The target is the tail fiber assembly protein from the Citrobacter freundii complex.

Target sequence: MFLRDEKGNDWYDVIELFDESTTLKIGYDDDGRVRTFSTNIHALFPVNLSVVELPATEANLRVKLGADWFYQDGKLQQICDYQAQAEAERDRRMAEMTARIDWLEAAQKDGDISAEEETELAALRASRTKLRRLDLSSAPDINWP

Starting minibinder: SRHFEWDDKGGFPEPPVPPDATLRDVTEMIAELERQLRTASPVDARYIRGRILSLKEYRRQLAAAQ

Folding the sequences together gives this model.
């Protein structure tokens, strides 16, 4: 129900202490990964995050979604773990293929599958097999099946 | 820095934004919260409005990254 700091202060009382427009506000997790950011403190909403206020310099404003941005030693840093990124992408693609395969297999069992859907099912099974065995050591240069 | 914890003691749940959420997914999350806002207590309404604002900011950032 509430966002509270370590001393029990409510988030909506704490936000009154921030500079509204001249700084960059950062929410980061226990690993230091940036999870939310805005120059507007009201847009931050830091659920289970630590909050810091930084100068809105050109360097700091490079922070964005989908990058490996961390707050470490008082600084924002972009740290890219290409192997971990490739593993996450494989997992996402595996889940997507498996969901579609499961739907098509159910249709096949029900006798409610078209010829086009049977062709799709065979192709998805082949692609999932290649994806499952894919060598990710060459990240970020991965040829996705 | 200050660390903030969510107190979910029997109250308004805080659904996380999935890492693979689309613009449509976030828009649907905003619409659901706007619906909940219509019947919320004053205390809950403040937090629901704050969550909506953060999701709109997230959606803007997501659109800019496309």
């Amino acid at each position: 129900m509430f966002l509270r700091d370590e001393k029990g202060n409510d988030w909506y009382d704490v936000i009154e202490l921030f500079d509204e427009s001249t700084t960059l506000k950062i929410g980061y997790d226990d690993d230091g990964r940036v999870r939310t950011f805005s120059t507007n403190i009201h847009a931050l909403f830091p659920v289970n995050l630590s909050v810091v206020e930084l100068p809105a310099t050109e360097a700091n404003l490079r922070v964005k979604l989908g990058a490996d941005w961390f707050y470490q030693d008082g600084k924002l840093q972009q740290i890219c773990d290409y192997q971990a990124q490739a593993e996450a992408e494989r997992d996402r693609r595996m889940a997507e293929m498996t969901a579609r395969i499961d739907w098509l297999e159910a249709a096949q069992k029900d006798g409610d599958i078209s010829a086009e859907e049977e062709t799709e099912l065979a192709a998805l099974r082949a692609s999932r097999t290649k994806l499952r065995r894919l060598d990710l050591s060459s990240a970020p240069d991965i040829n996705w099946p | 820095s200050r660390h903030f914890e969510w107190d979910d003691k029997g109250g308004f749940p805080e659904p996380p934004v999935p890492p693979d959420a689309t613009l449509r997914d976030v828009t649907e999350m905003i619409a659901e919260l706007e619906r909940q806002l219509r019947t919320a207590s004053p205390v809950d309404a403040r937090y629901i409005r704050g969550r909506i604002l953060s999701l709109k900011e997230y959606r803007r950032q997501l659109a800019a990254a496309q």

All structures here are models, and every effect on binding is a computed estimate that no experiment has tested.

The first trial, Glu5Gln+Asp8Glu in the binder, ranks about the same as the start, which remains the incumbent. Loop position 5 hydrogen-bonds to target Arg4 backbone to backbone, which either side chain allows. Glu8 adds a contact with target Met1, to no evident benefit.

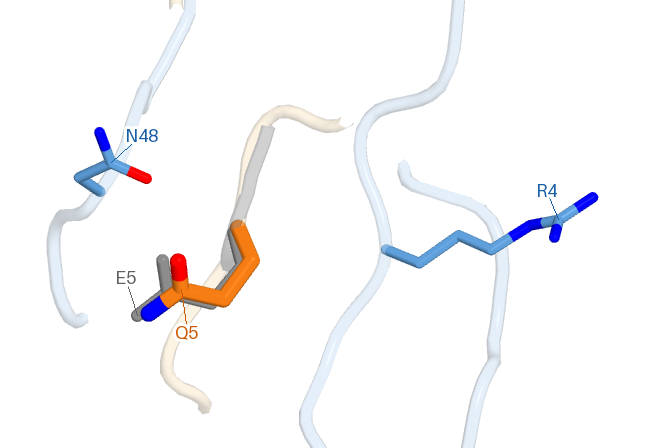
Glu5Gln near target Arg4 and Asn48, with the old side chain gray, the new one orange and target residues blue. Dashes in these pictures mark polar contacts in a single prediction; a bond that most other predictions lack is treated as absent in the text.

Arg2Val+Arg46Tyr+Gln61Leu ranks far worse. In the incumbent, Arg2 and Arg46 form salt bridges with target Asp5 and Asp10, respectively, and Gln61 hydrogen-bonds to the backbone of target Phe37. The replacements cannot make those bonds, but the variant has no reliable modeled placement, so the cause is uncertain.

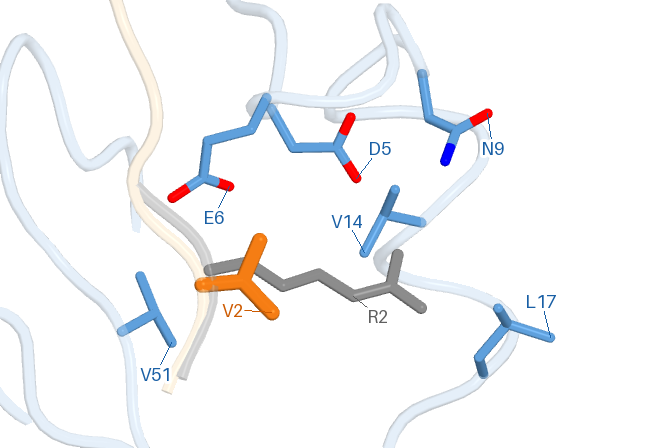
Arg2Val beside target Asp5, Val14 and Val51.

Arg46Tyr+Arg51Met is also a large predicted loss. These helix arginines lie against target Tyr12 and Phe45, respectively, and the variant's contacts again cannot be trusted. Arg46Tyr, shared with the previous trial, is the natural suspect, though neither trial isolates it.

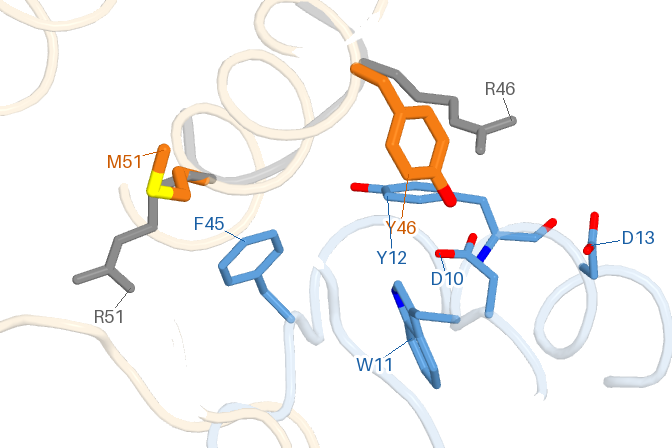
Arg46Tyr+Arg51Met, overlaid on the earlier pose, near target Asp10, Tyr12 and Phe45.

His3Tyr+Arg51Tyr ranks better and becomes the incumbent. Tyr51 reaches target Val47 as well as Phe45, and a ring plausibly suits this nonpolar patch better than a charge. Tyr3, on the binder's strand, keeps touching target Asn48 and Leu49 but gives up hydrogen bonds to Glu6 and Ser50. Binder Arg46 loses its salt bridge, so that bond appears dispensable here.

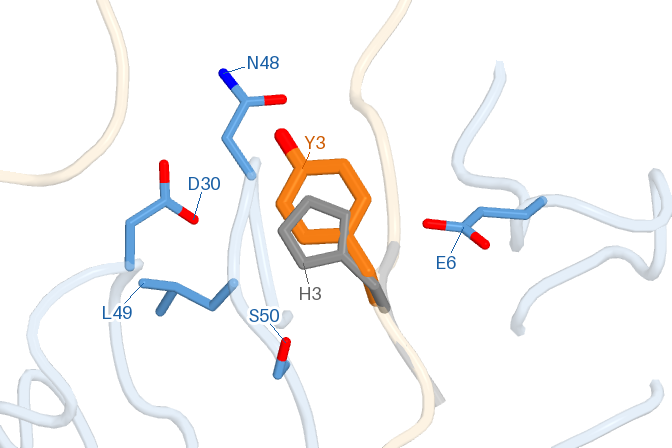
His3Tyr beside target Asn48, Leu49 and Ser50.

Trp6Gln+Pro18Asp is predicted to weaken binding. The large ring of Trp6 spans target Met1, Phe2, Leu3, Phe45 and Val47, whereas polar Gln6 retains only Val47. Pro18 merely grazes the target, making the lost tryptophan the likelier cause.

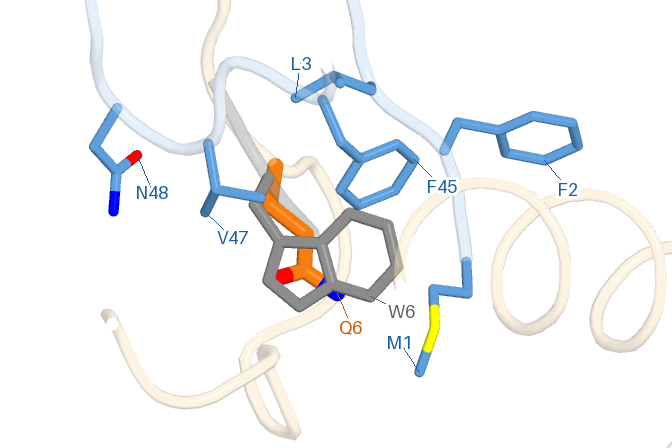
Trp6Gln among target Phe2, Leu3, Phe45 and Val47.

Arg2Ile+Ser54Phe is a predicted gain, and both mutations carry forward. Ile2 sacrifices the salt bridge to target Asp5 but preserves backbone pairing with Val51. On the helix, Phe54 offers target Phe45 much more nonpolar surface than serine does, which may explain the gain. Elsewhere, binder Asp7 and Arg46 form salt bridges with target Arg4 and Asp13.

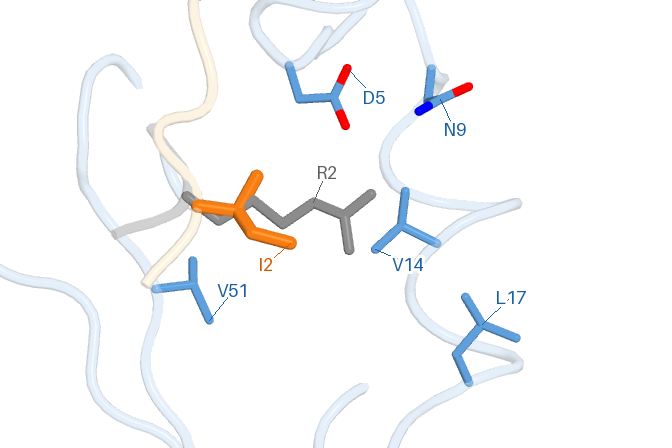
Arg2Ile near target Asp5, Val14 and Val51.

With Tyr3His+Glu14Phe+Pro15Gln, the design ranks better and replaces the incumbent. The restored His3 recovers its hydrogen bond to target Ser50. Where Glu14 has no lasting contact, Phe14 reaches from its loop to target Phe45 and Val47. Either change could help, while position 15 makes no stable contact before or after.

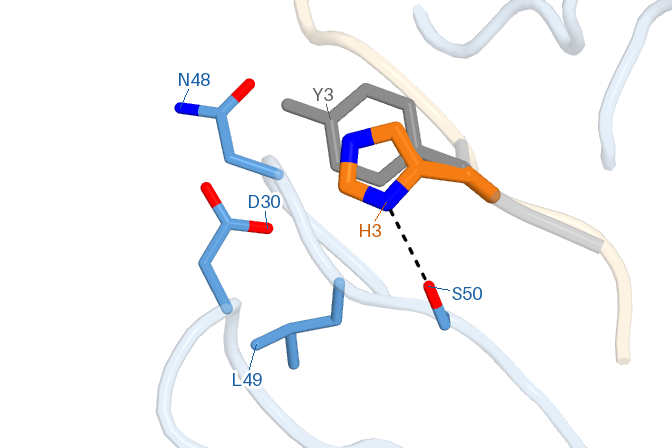
Tyr3His beside target Asn48, Leu49 and Ser50.

Phe4Arg+Phe12Tyr is predicted to be harmful. Phe4 sits among target Leu3, Trp11, Val14, Pro46 and Val51, its backbone paired with Asn48 and Leu49. Arg4 instead forms a salt bridge with target Asp30 and the binder shifts, suggesting that the hydrophobic pocket rejects a charge. Position 12 moves from target Phe2 to Phe45 and Val47.

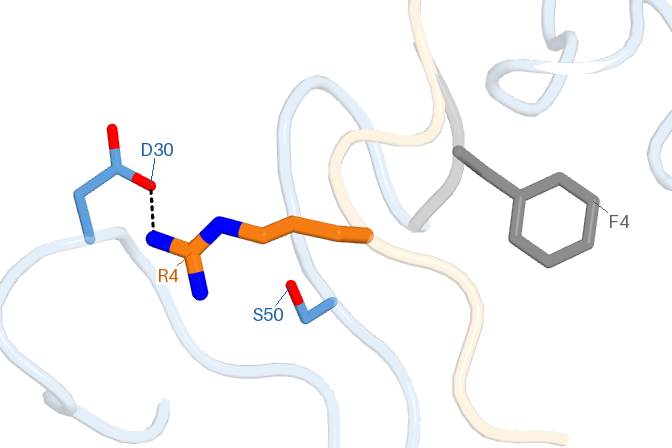
Phe4Arg near target Asp30 and Ser50, with the old binder overlaid on the new pose.

Phe4His+Glu5Pro+Tyr58Asp is far inferior by the score. His4 leaves the pocket for target Glu6, and the binder shifts again. Proline lacks an amide hydrogen, and position 5 loses its backbone bond to target Arg4. Asp58 hardly reaches target Leu65, where the tyrosine rests in the incumbent. All three may contribute.

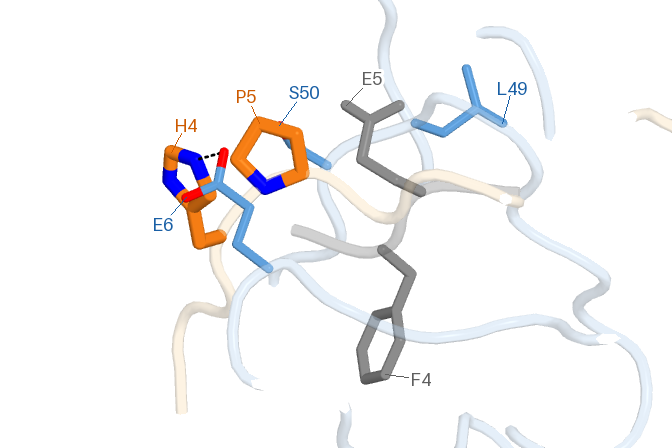
Phe4His+Glu5Pro near target Glu6, Leu49 and Ser50, with the old binder overlaid on the new pose.

Phe4Leu+Glu5Tyr+Leu53Thr is predicted to strengthen binding and gives the new incumbent. Unlike arginine or histidine, nonpolar Leu4 stays in the pocket with its backbone pairing intact, though it no longer touches target Leu3 or Val14. Tyr5 keeps the bond to target Arg4 and adds packing against Asp5 and Glu6. Thr53 meets target Ala43 as well as His42. The credit cannot be divided among them.

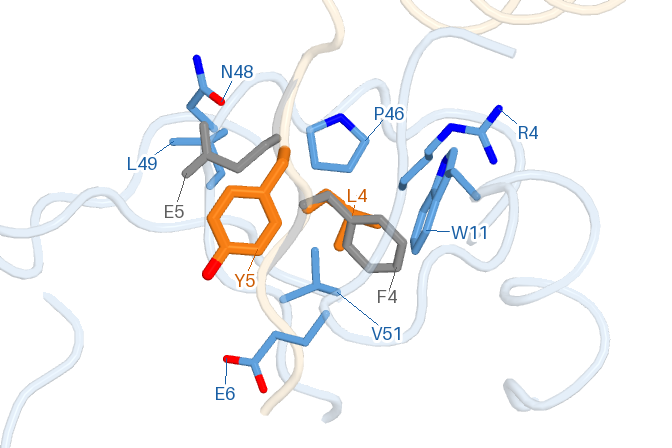
Phe4Leu+Glu5Tyr among target Arg4, Glu6, Trp11, Pro46 and Val51.

Phe54Leu+Leu62Ile ranks far worse. Leu54 still touches target Phe45 but loses Ala43, and Ile62 only brushes target Leu65, against which Leu62 packs. Both swaps preserve hydrophobic character, so reach and shape seem to matter along this helix.

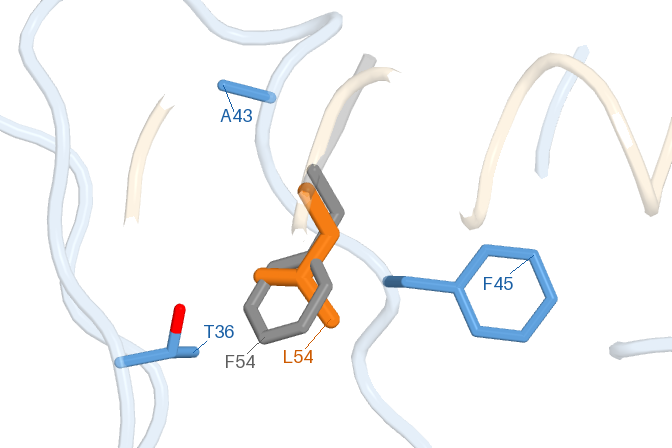
Phe54Leu near target Thr36, Ala43 and Phe45.

Ile2Arg+Gly50His+Thr53Ala is a predicted loss. Arg2 trades packing against target Phe18 for the Asp5 salt bridge, and His50 adds hydrogen bonds to target Tyr12 and the Leu44 backbone. However, Ala53 scarcely reaches target His42 and Ala43, and binder Phe12 and Phe14 each lose some packing. The new polar bonds may not repay those losses.

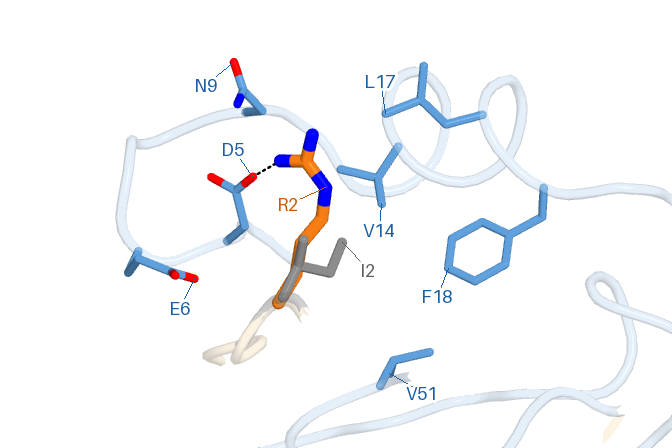
Ile2Arg beside target Asp5, Val14 and Phe18.

Phe54Leu+Glu57Gln+Leu62Ala is predicted to weaken binding greatly. The incumbent's Glu57 hydrogen-bonds to target Ser38, but the variant's placement is too uncertain to show what survives. This is another steep loss involving positions 54 and 62, which points to one or both.

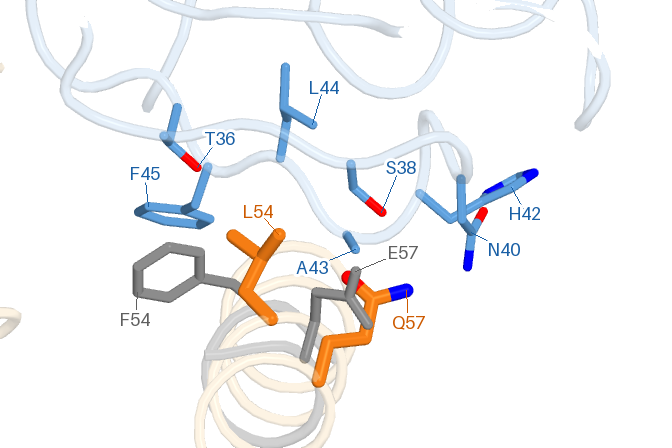
Phe54Leu+Glu57Gln, overlaid on the earlier pose, near target Ser38, Ala43 and Phe45.

Leu4Phe+Tyr51Phe is inferior by the score. Phe4 regains target Val14 and Phe51 keeps target Phe45, so the local contacts do not explain the result. The cost may be indirect: binder Phe12 leaves target Phe45, binder Arg46 loses its bridge to target Asp10, and binder Tyr47 loses its bond to the target's Phe2 backbone.

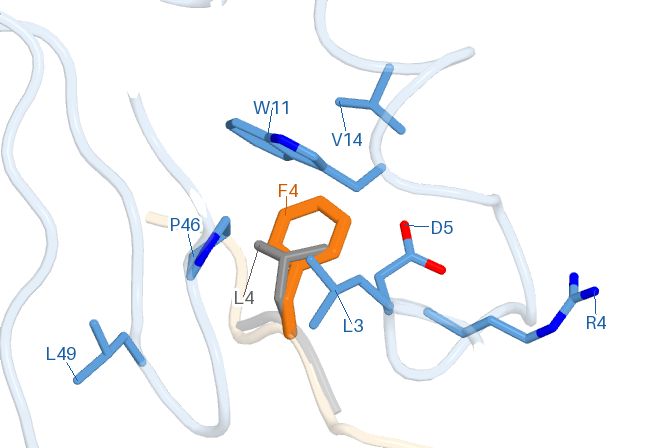
Leu4Phe among target Trp11, Val14 and Pro46.

Ser1Trp+Trp6Phe+Tyr47Met is predicted to be very harmful. Trp1 loses serine's hydrogen bond to target Tyr28 and lies against Val52, while the smaller Phe6 misses target Phe2 and Phe45. Met47 retains most of the tyrosine's packing but, lacking a hydroxyl, forfeits hydrogen bonds to target Asp10 and the Phe2 and Leu3 backbone. Any of these could matter.

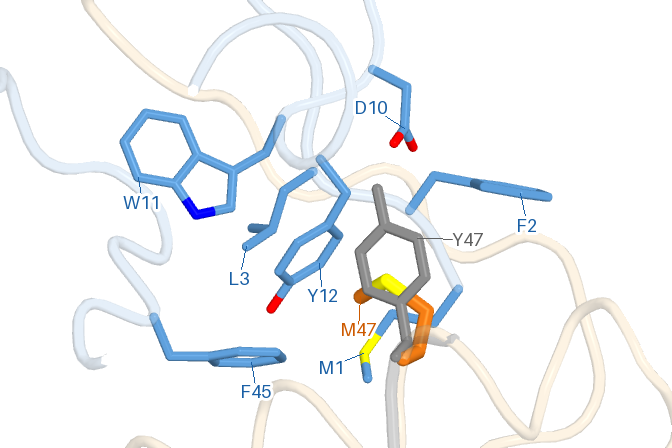
Tyr47Met among target Phe2, Leu3, Asp10 and Tyr12.

Tyr5Leu+Asp44Glu ranks worse. Leu5 maintains the backbone bond to target Arg4 but loses the packing against Asp5 and Glu6. Position 44 only skims target Phe2 in either form, so the missing ring is the more plausible cause.

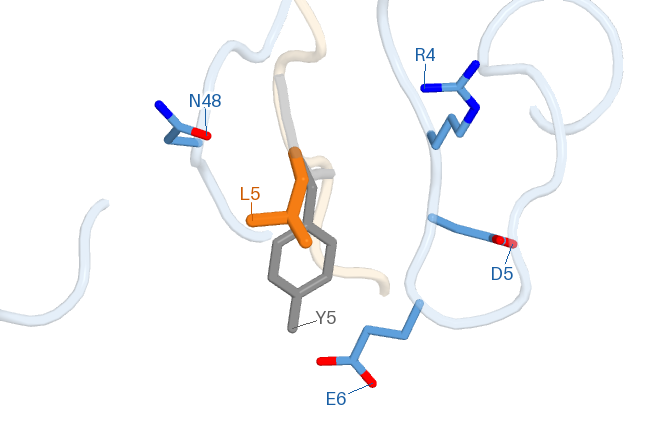
Tyr5Leu beside target Arg4, Asp5 and Glu6.

The best design is therefore the incumbent from the tenth trial. It carries Arg2Ile+Phe4Leu+Glu5Tyr+Glu14Phe+Pro15Gln+Arg51Tyr+Leu53Thr+Ser54Phe, ranks far better than the start and has a confidently predicted interface.

Final sequence: SIHLYWDDKGGFPFQPVPPDATLRDVTEMIAELERQLRTASPVDARYIRGYITFLKEYRRQLAAAQ

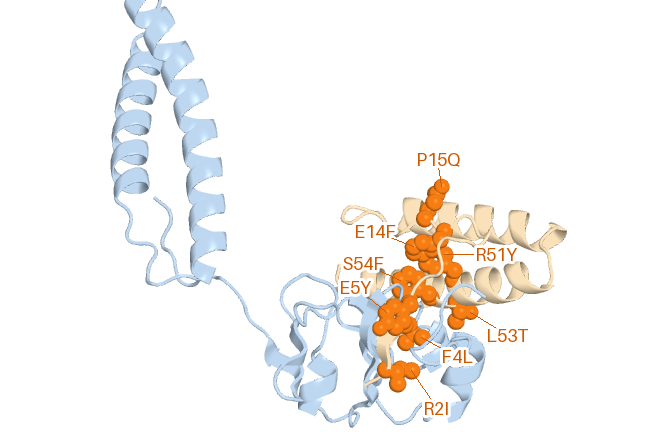
The final complex, with the target pale blue, the binder pale orange and side chains that differ from the start as orange spheres.

The predictions favor a binder whose first residues pair backbone to backbone with target Phe2, Arg4, Asn48, Leu49 and Val51. Within that stretch, binder position 4 needs a hydrophobic side chain, leucine in the best design, for the pocket by target Trp11 and Pro46, followed by tyrosine at 5 and tryptophan at 6. The patch around target Phe45 appears to reward aromatic rings, supplied by binder Trp6, Phe12, Phe14, Tyr47, Tyr51 and Phe54.

Along the binder's helix, the favored design keeps Arg46 facing target Asp10 and Asp13, Tyr47 for both packing and hydrogen bonds, and threonine at 53 against target His42 and Ala43. Binder Glu57 and Gln61 supply polar bonds, while Tyr58 and Leu62 cover target Leu65.

Because the mutations come in groups, advice on any single position is an inference. On that footing, the predictions argue against polar or charged residues at binder position 4, proline at 5, tyrosine at 46, and smaller side chains at 6, 47 or 54. They also disfavor gaining a salt bridge at the expense of close nonpolar packing.